Side-chain replacements in a minibinder against a Flavobacteriales YCII-related protein

The surface that the binder covers on its target, a YCII-related domain-containing protein from a Flavobacteriales bacterium, comprises a helical face, the strands beside it and neighbouring loops rich in charged residues. The binder is a 72-residue helical miniprotein. All structures and binding effects described here come from computation rather than measurement.

Target sequence: MKAAWWTNGLTVRFSLVLTLFLGVSLTSLAQDTFEHKQGDTVYVMKKYYMVFLMRGDKAFELDSLQLEKIQAGHMAHLDSLAKAGKICMAGPFDEDTEYRGIAIYTNVKDKEEARALAEADPAVKAGRIKIDVRPWWAAKGTKLP

Starting binder sequence: MDIRKLIKDKVKNGETDGFASVLASLTQSQLKEAFYTLLELVEDKTITKEERRTARRLLEQFLPFDVDGTLN

A model of the two together, with the target as the first chain:
Amino acid sequence: MKAAWWTNGLTVRFSLVLTLFLGVSLTSLAQDTFEHKQGDTVYVMKKYYMVFLMRGDKAFELDSLQLEKIQAGHMAHLDSLAKAGKICMAGPFDEDTEYRGIAIYTNVKDKEEARALAEADPAVKAGRIKIDVRPWWAAKGTKLP
Amino acid sequence: MDIRKLIKDKVKNGETDGFASVLASLTQSQLKEAFYTLLELVEDKTITKEERRTARRLLEQFLPFDVDGTLN
Repeated sequence: MKAAWWTNGLTVRFSLVLTLFLGVSLTSLAQDTFEHKQGDTVYVMKKYYMVFLMRGDKAFELDSLQLEKIQAGHMAHLDSLAKAGKICMAGPFDEDTEYRGIAIYTNVKDKEEARALAEADPAVKAGRIKIDVRPWWAAKGTKLP
Repeated sequence: MDIRKLIKDKVKNGETDGFASVLASLTQSQLKEAFYTLLELVEDKTITKEERRTARRLLEQFLPFDVDGTLN
């Protein structure tokens, strides 16, 4: 009884802690989608992160050598994230305002991962661009016509 | 098309709105020429301070139109 309880208790305690921790983690990740029925159509809604690319505080303080290097790094950064499946849509605004464009992030753990990926951009690090990260729900698989 | 002239005229006239649409119409070779023309103008002391600032506003509009990493 005592040895069986200790063995079962220890195994159960370690297994319960490990299972509970893993179960909680998996449940938290699964909350990024839900189904929405409208008439006979079922939409799978997915949480994305819309990242606004805005004029940074140092945008007009950079010399031409810095601008050339930062632009190359910015393009390479966005390309890398797109190829890794982390950015699924991007584009500039067609207006000369402080709002320069957007990038839609996907397949990230949370808002903080989206922010960390966006902040790794050389243009953000240099203060040429600043970002604003907004959680955003959309139907999965929707395309712009 | 004379891309250097197009860019210099936009800088001279302060034409900054809708430039992303202009960039979308350019080939990759023309995009590269536009970009480096603007880099020259940013530090060109033969033009006005306002014209150099206009060149900086045009440079801000070089963002990708696509997630595949090609410059447009």

In the starting design, binder residues 16 to 21 hydrogen-bond to the target loop bearing Asp94 and Asp96. The binder's third helix lies against target Ser64, Leu67, Glu68 and Gln71, and its fourth runs from target Phe60 towards Met75. Each variant is built on the running best, initially this design, and compared with it.

1. E60Q is predicted to bind far more weakly than the running best. Glu60, in the binder's fourth helix, forms a salt bridge with target Arg55 and lies against target Phe60 and Arg100. Glutamine has nearly the same shape but no charge, and the variant cannot be placed reliably on the target. This suggests that the arginines need a negative partner.

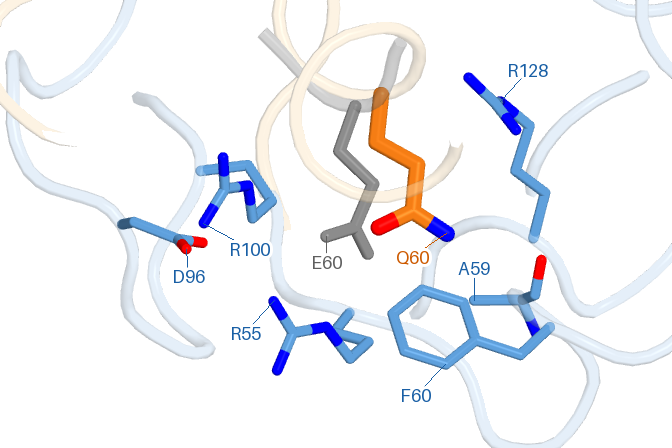
E60Q, laid onto the earlier pose near target Arg55, Phe60 and Arg100, with the old side chain in gray, the new in orange and target residues in blue. Each close-up shows one of several predicted models, with close polar atoms joined by dashes; a bond that most other predictions lack is treated as absent in the text.

2. With F35W introduced, the predicted affinity holds steady. Phe35, in the binder's third helix, rests against target Glu68 and Gln71, whereas tryptophan touches only Gln71. The larger ring seems to be accommodated without benefit, and phenylalanine stays.

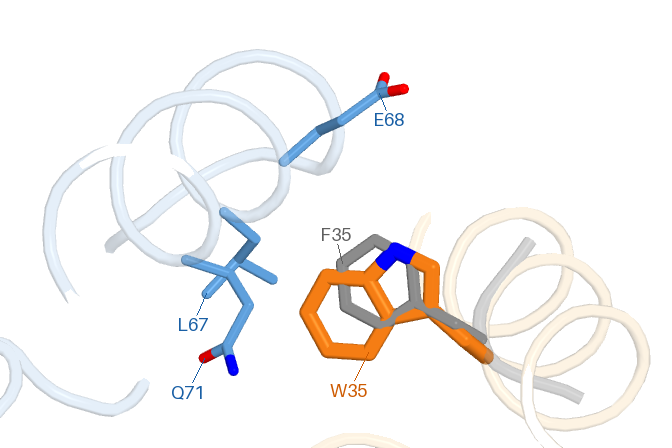
F35W beside target Leu67, Glu68 and Gln71.

3. L39E+E60A is expected to lower affinity sharply. Binder Leu39 sits against target Ser64, Leu67 and Glu68, so glutamate there would bring a negative charge towards another, while alanine at binder position 60 cannot pair with target Arg55. No dependable binding arrangement emerges. Losing the charge at 60 could suffice, as variant 1 suggests, so the cost of L39E remains unknown.

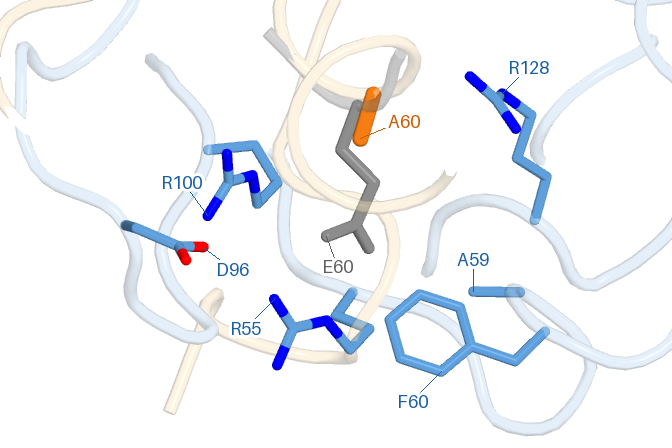
E60A, laid onto the earlier pose near target Arg55, Phe60 and Arg100.

4. As for T70F, the modelled binder ends up binding about as well as before. Thr70, in the binder's C-terminal loop, has no lasting contact with the target, and phenylalanine reaches target Met75. A hydrophobic contact from a presumably mobile tail may be worth little, and the replacement is not kept.

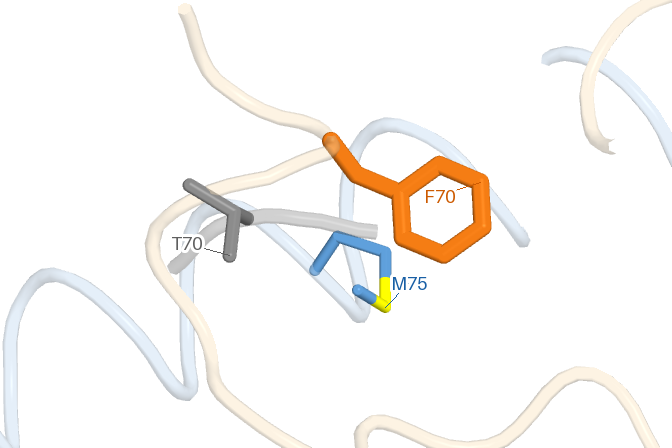
T70F near target Met75, with the old binder laid onto the new pose.

5. Q61Y makes predicted binding stronger. Gln61, in the binder's fourth helix, only grazes target Asp96 and Arg100. Tyrosine lies along target Asp94 and Glu95 and hydrogen-bonds to the backbone of Asp96, and binder Phe19 gains a backbone hydrogen bond to target Asp94. A broad ring with a polar tip probably suits this acidic loop, outweighing small losses elsewhere. This variant becomes the running best.

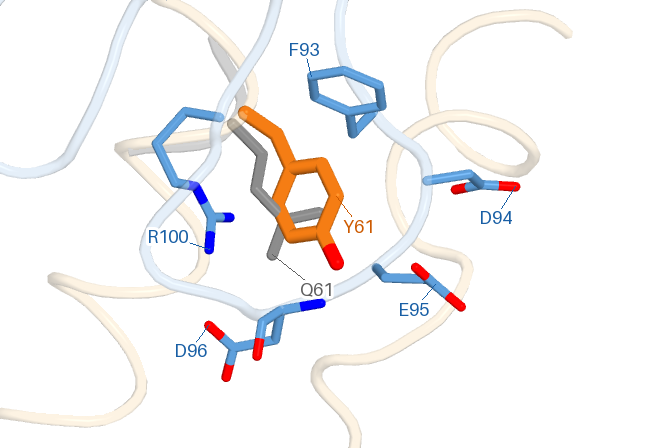
Q61Y with target Asp94, Glu95, Asp96 and Arg100.

6. The F65K variant is classed as neutral for predicted affinity. Phe65, just past the binder's fourth helix, touches target Pro92; lysine lies against target Met75 instead, and binder Val67 picks up target Ala82. The ring appears dispensable, perhaps because these contacts compensate, but the replacement is not adopted.

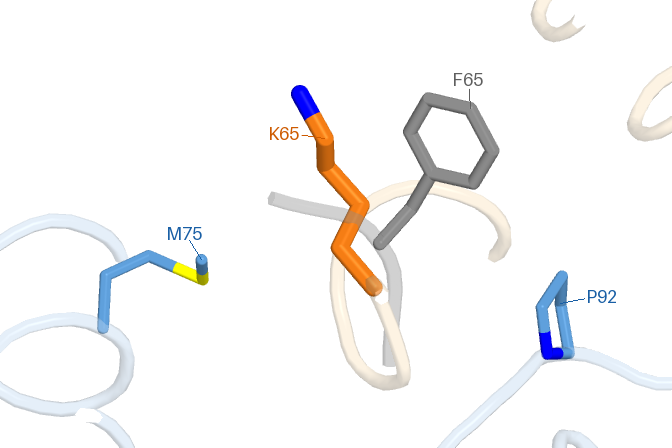
F65K with target Met75 and Pro92.

7. V42I+R56Y, set against the running best, is computed to bind more strongly. In the binder's third helix, Val42 touches target Leu67, while isoleucine touches target Ser64. In the fourth, Tyr56 preserves the arginine's contact with target Phe60 and its hydrogen bond to the backbone of target Leu62, and also reaches Leu67. Binder Glu43 regains a hydrogen bond to target Ser64. An aromatic ring plausibly suits this hydrophobic patch, although neither replacement is tested alone. Both are carried forward.

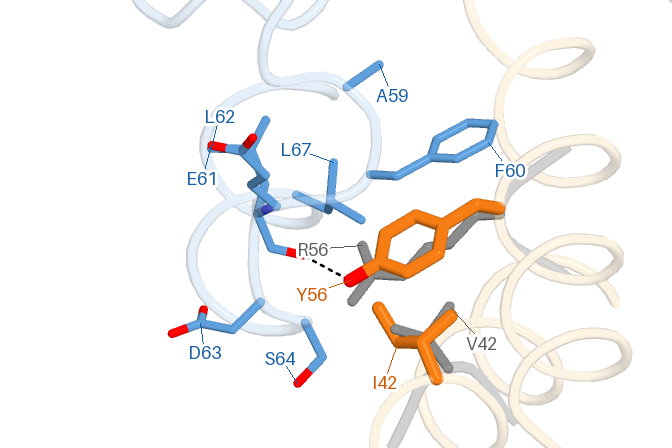
V42I+R56Y among target Phe60, Leu62, Ser64 and Leu67.

8. With Y36N in place, modelled affinity is essentially unchanged. Tyr36, in the binder's third helix, leans on target Glu68 and hydrogen-bonds to it, whereas the shorter asparagine makes no persistent contact. The bond probably contributes little, as is common where water competes for polar groups. The running best keeps its tyrosine.

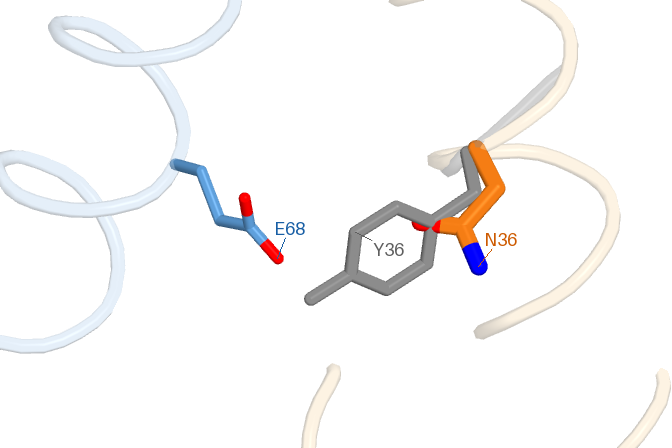
Y36N near target Glu68.

9. F62Y is expected to reduce affinity for the target. Both residues, at this position in the binder's fourth helix, hydrogen-bond through their backbone to target Gln71, so the contacts do not explain the loss. The added hydroxyl may lack room or a partner, and it is not retained.

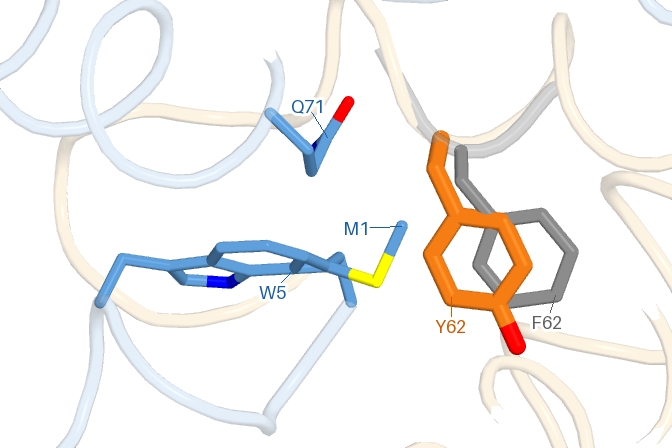
F62Y with target Gln71, Met1 and Trp5.

10. As for R57Q, predicted binding stays about where it was. Arg57, in the binder's fourth helix, forms a salt bridge with target Asp96 but also lies near the like charge of target Arg55. Glutamine substitutes a hydrogen bond to Asp96 and still touches target Phe60. Lost attraction and relieved repulsion may roughly cancel, and arginine remains.

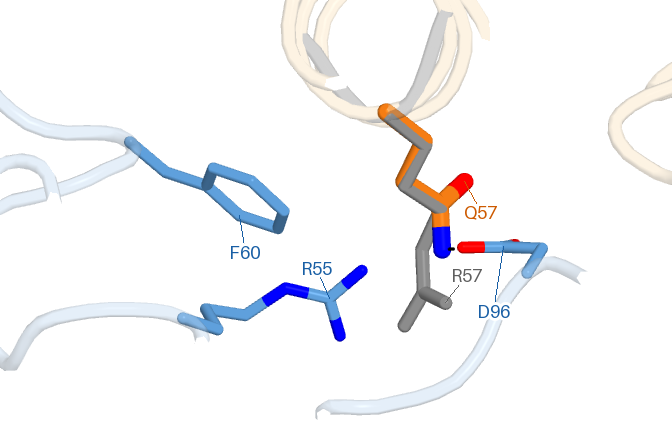
R57Q among target Arg55, Phe60 and Asp96.

11. S21D+I42H makes computed binding weaker. Ser21, in the binder's second helix, hydrogen-bonds to target Asp94 through both backbone and side chain; aspartate loses these bonds and sets one negative charge beside another. Binder His42 extends the isoleucine's contact with target Ser64 to Asp63 and Leu67 and adds hydrogen bonds, but binder Tyr56 loses its bond to the backbone of target Leu62. Repulsion at Asp94 is a plausible cause, though the two effects cannot be separated. Neither replacement is kept.

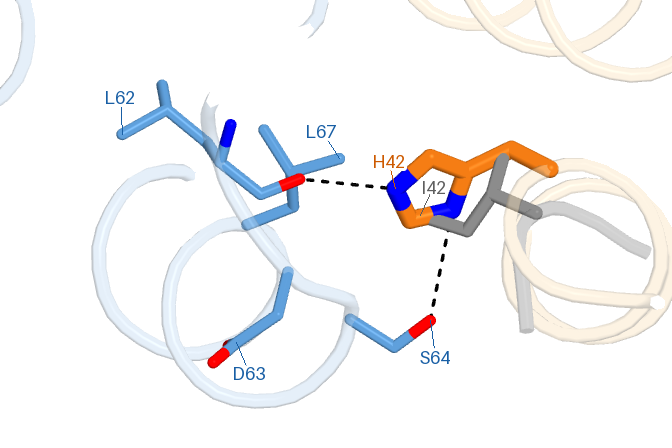
I42H beside target Leu62, Asp63, Ser64 and Leu67.

12. The L63K variant falls among those predicted to reduce affinity greatly. Leu63, in the binder's fourth helix, nestles against target His74, Arg128 and Ile129, with a backbone hydrogen bond to His74. Lysine keeps only a contact with His74, the binder shifts, and tail residue Leu71 leaves target Met75 and Asp79. A positive charge is probably unwelcome in a partly hydrophobic site flanked by arginine, so leucine stays.

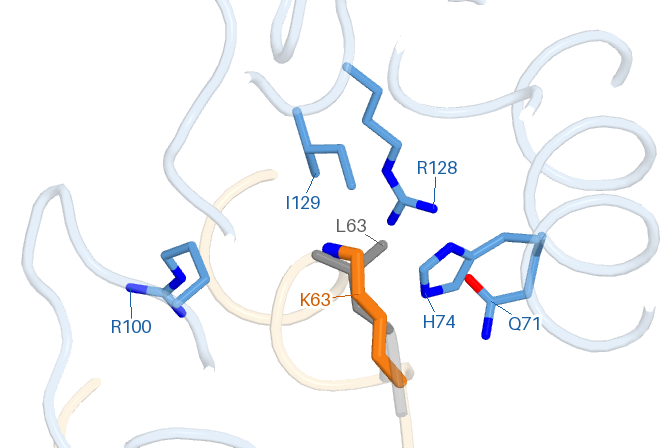
L63K among target His74, Arg100, Arg128 and Ile129.

13. F35L, compared with the running best, is predicted to be much weaker. Leucine fails to maintain the contacts that binder Phe35 makes with target Glu68 and Gln71, and it is discarded. Since tryptophan is tolerated and still reaches Gln71, the position seems to need the reach or flat face of an aromatic ring, beyond hydrophobicity alone.

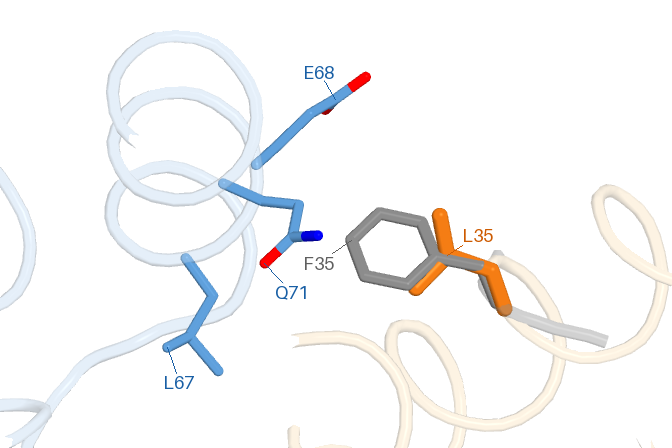
F35L beside target Leu67, Glu68 and Gln71.

14. With E60R introduced, predicted affinity falls steeply. In the running best, binder Glu60 forms salt bridges with both target Arg55 and Arg100. Arginine would put a positive charge beside them, and the modelled complex has no trustworthy arrangement. The result agrees with the earlier variants that remove this acid, and the glutamate is retained.

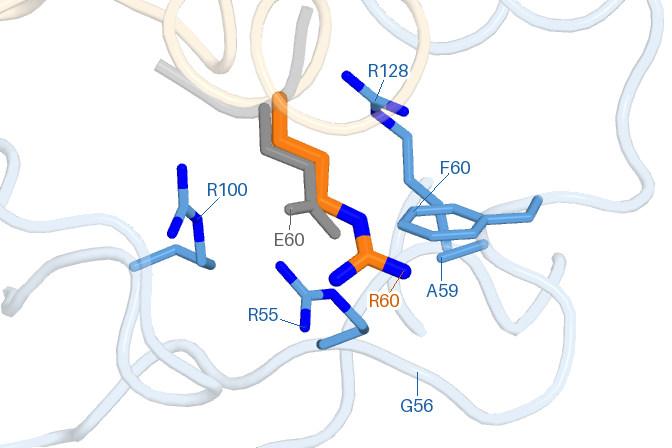
E60R, laid onto the earlier pose near target Arg55, Arg100 and Arg128.

15. K45N+E60D is expected to leave affinity intact. Binder position 45 lies in a loop and does not engage the target as either residue. Binder Asp60, though shorter than glutamate, preserves the salt bridges to target Arg55 and Arg100. Alongside the glutamine, alanine and arginine variants, this implies that charge matters more than length here. The pair is not carried forward.

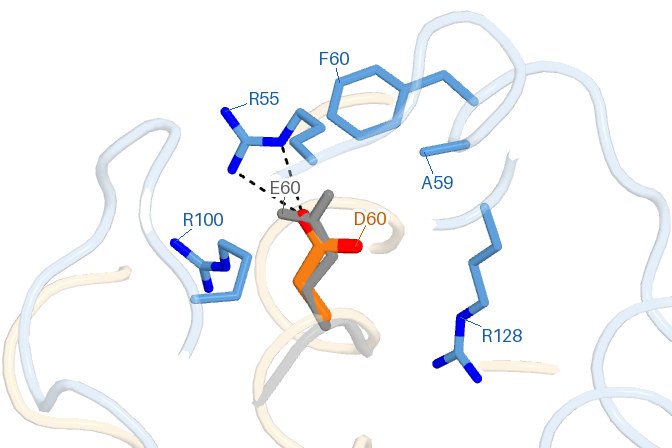
E60D with target Arg55, Phe60 and Arg100.

16. As for R53K, the binder is modelled to bind much as before. Arginine and lysine at this position in the fourth helix both rest against target Phe60. Either long, basic side chain apparently serves, and the running best is unchanged.

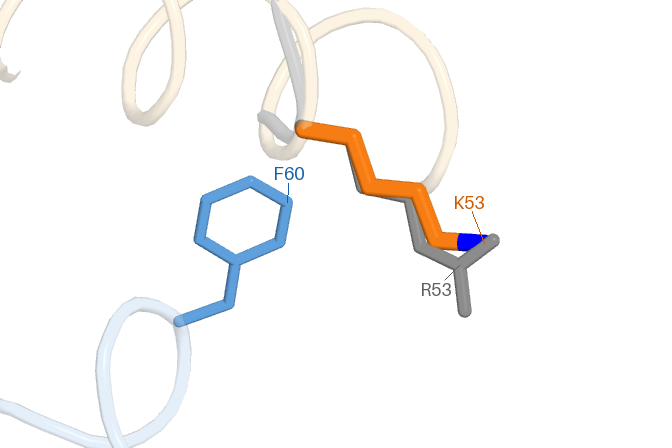
R53K against target Phe60.

17. P64F strengthens predicted binding. In the running best, Pro64, at the end of the binder's fourth helix, touches only target Pro92. Phenylalanine extends across target Leu53, Ala90, Gly91, Pro92 and Gly101, all in strands. The small side chains there, and their absence at the glycines, probably leave a nonpolar hollow that the ring fills. Although binder Tyr61 loses touch with target Glu95, this variant becomes the running best.

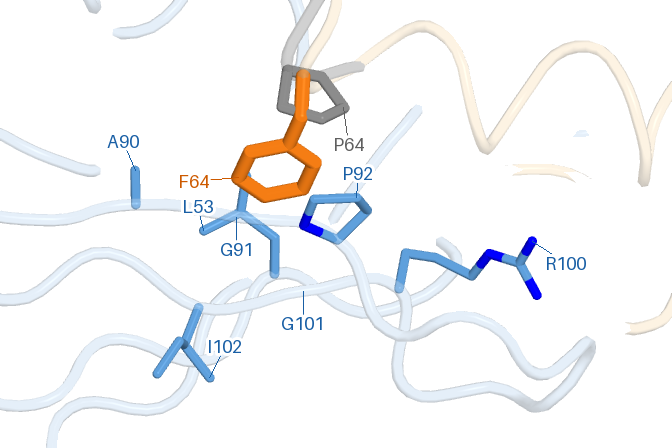
P64F over target Leu53, Ala90, Gly91, Pro92 and Gly101.

18. The F64L+L71M variant is classed as neutral in its computed effect on affinity. Binder Leu64 keeps the phenylalanine's contacts except that with target Ala90. In the binder's tail, Met71 adds target Leu78 to the leucine's contacts with Met75 and Asp79. The hollow seems to accept an aliphatic side chain too, although a gain at one position could mask a loss at the other. Neither replacement is adopted.

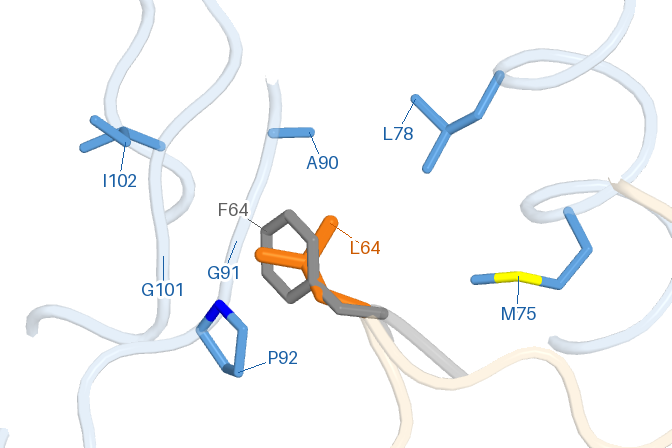
F64L with target Ala90, Gly91, Pro92 and Gly101.

19. F65W is predicted to be equivalent to the running best. Tryptophan keeps the backbone hydrogen bond that binder Phe65 now makes to target Gln71 and adds a contact with target Pro92. Since lysine is also tolerated, side-chain identity seems to matter little here, and phenylalanine stays.

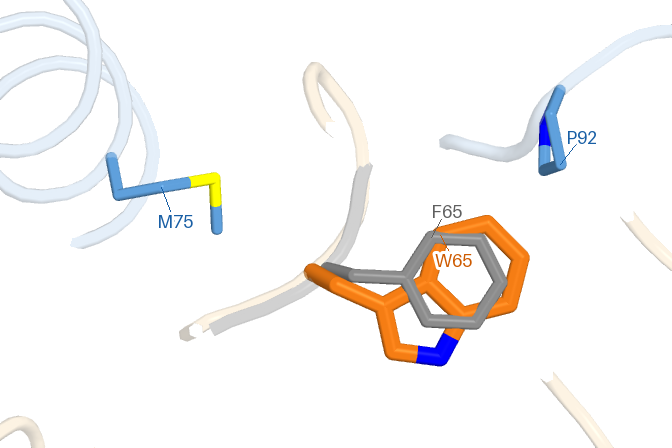
F65W with target Met75 and Pro92.

The best design overall carries V42I+R56Y+Q61Y+P64F. It is predicted to bind far more strongly than the starting design, and its interface is modelled with confidence.

Final binder sequence: MDIRKLIKDKVKNGETDGFASVLASLTQSQLKEAFYTLLELIEDKTITKEERRTAYRLLEYFLFFDVDGTLN

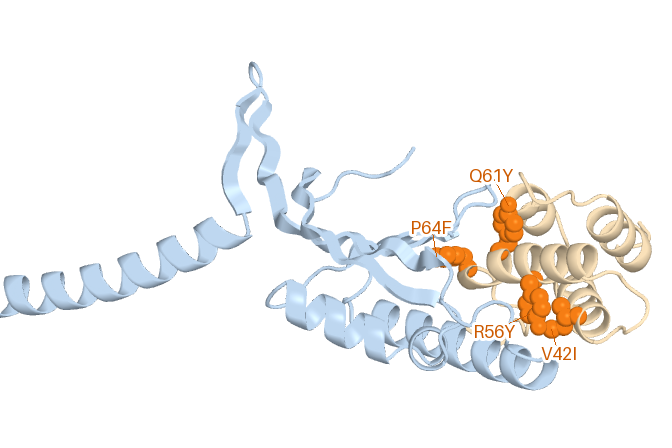
The final complex, with the target in pale blue, the binder in pale orange and the side chains that differ from the start as orange spheres.

Against this target, the predictions favor an interface centred on the binder's fourth helix. It should offer an acid at position 60 for target Arg55 and Arg100, tyrosine at 61 along the acidic loop, phenylalanine at 62, leucine at 63 against target His74 and Ile129, and a bulky hydrophobic residue at 64 over the strands. In the third helix, they favor an aromatic ring at 35 against target Gln71. Binder Ile42 and Tyr56 are favored as a pair around target Ser64, Phe60 and Leu67. Binder positions 36, 53, 57, 65 and 70 tolerate the replacements tried, and extra contacts from the tail bring no clear predicted gain.

The predictions most strongly disfavor a neutral or positive residue at binder position 60, lysine at 63 and leucine at 35, and they also count against tyrosine at 62. Acids at binder positions 21 and 39, facing target Asp94 and Glu68, are probably best avoided too, although each appears only alongside another replacement.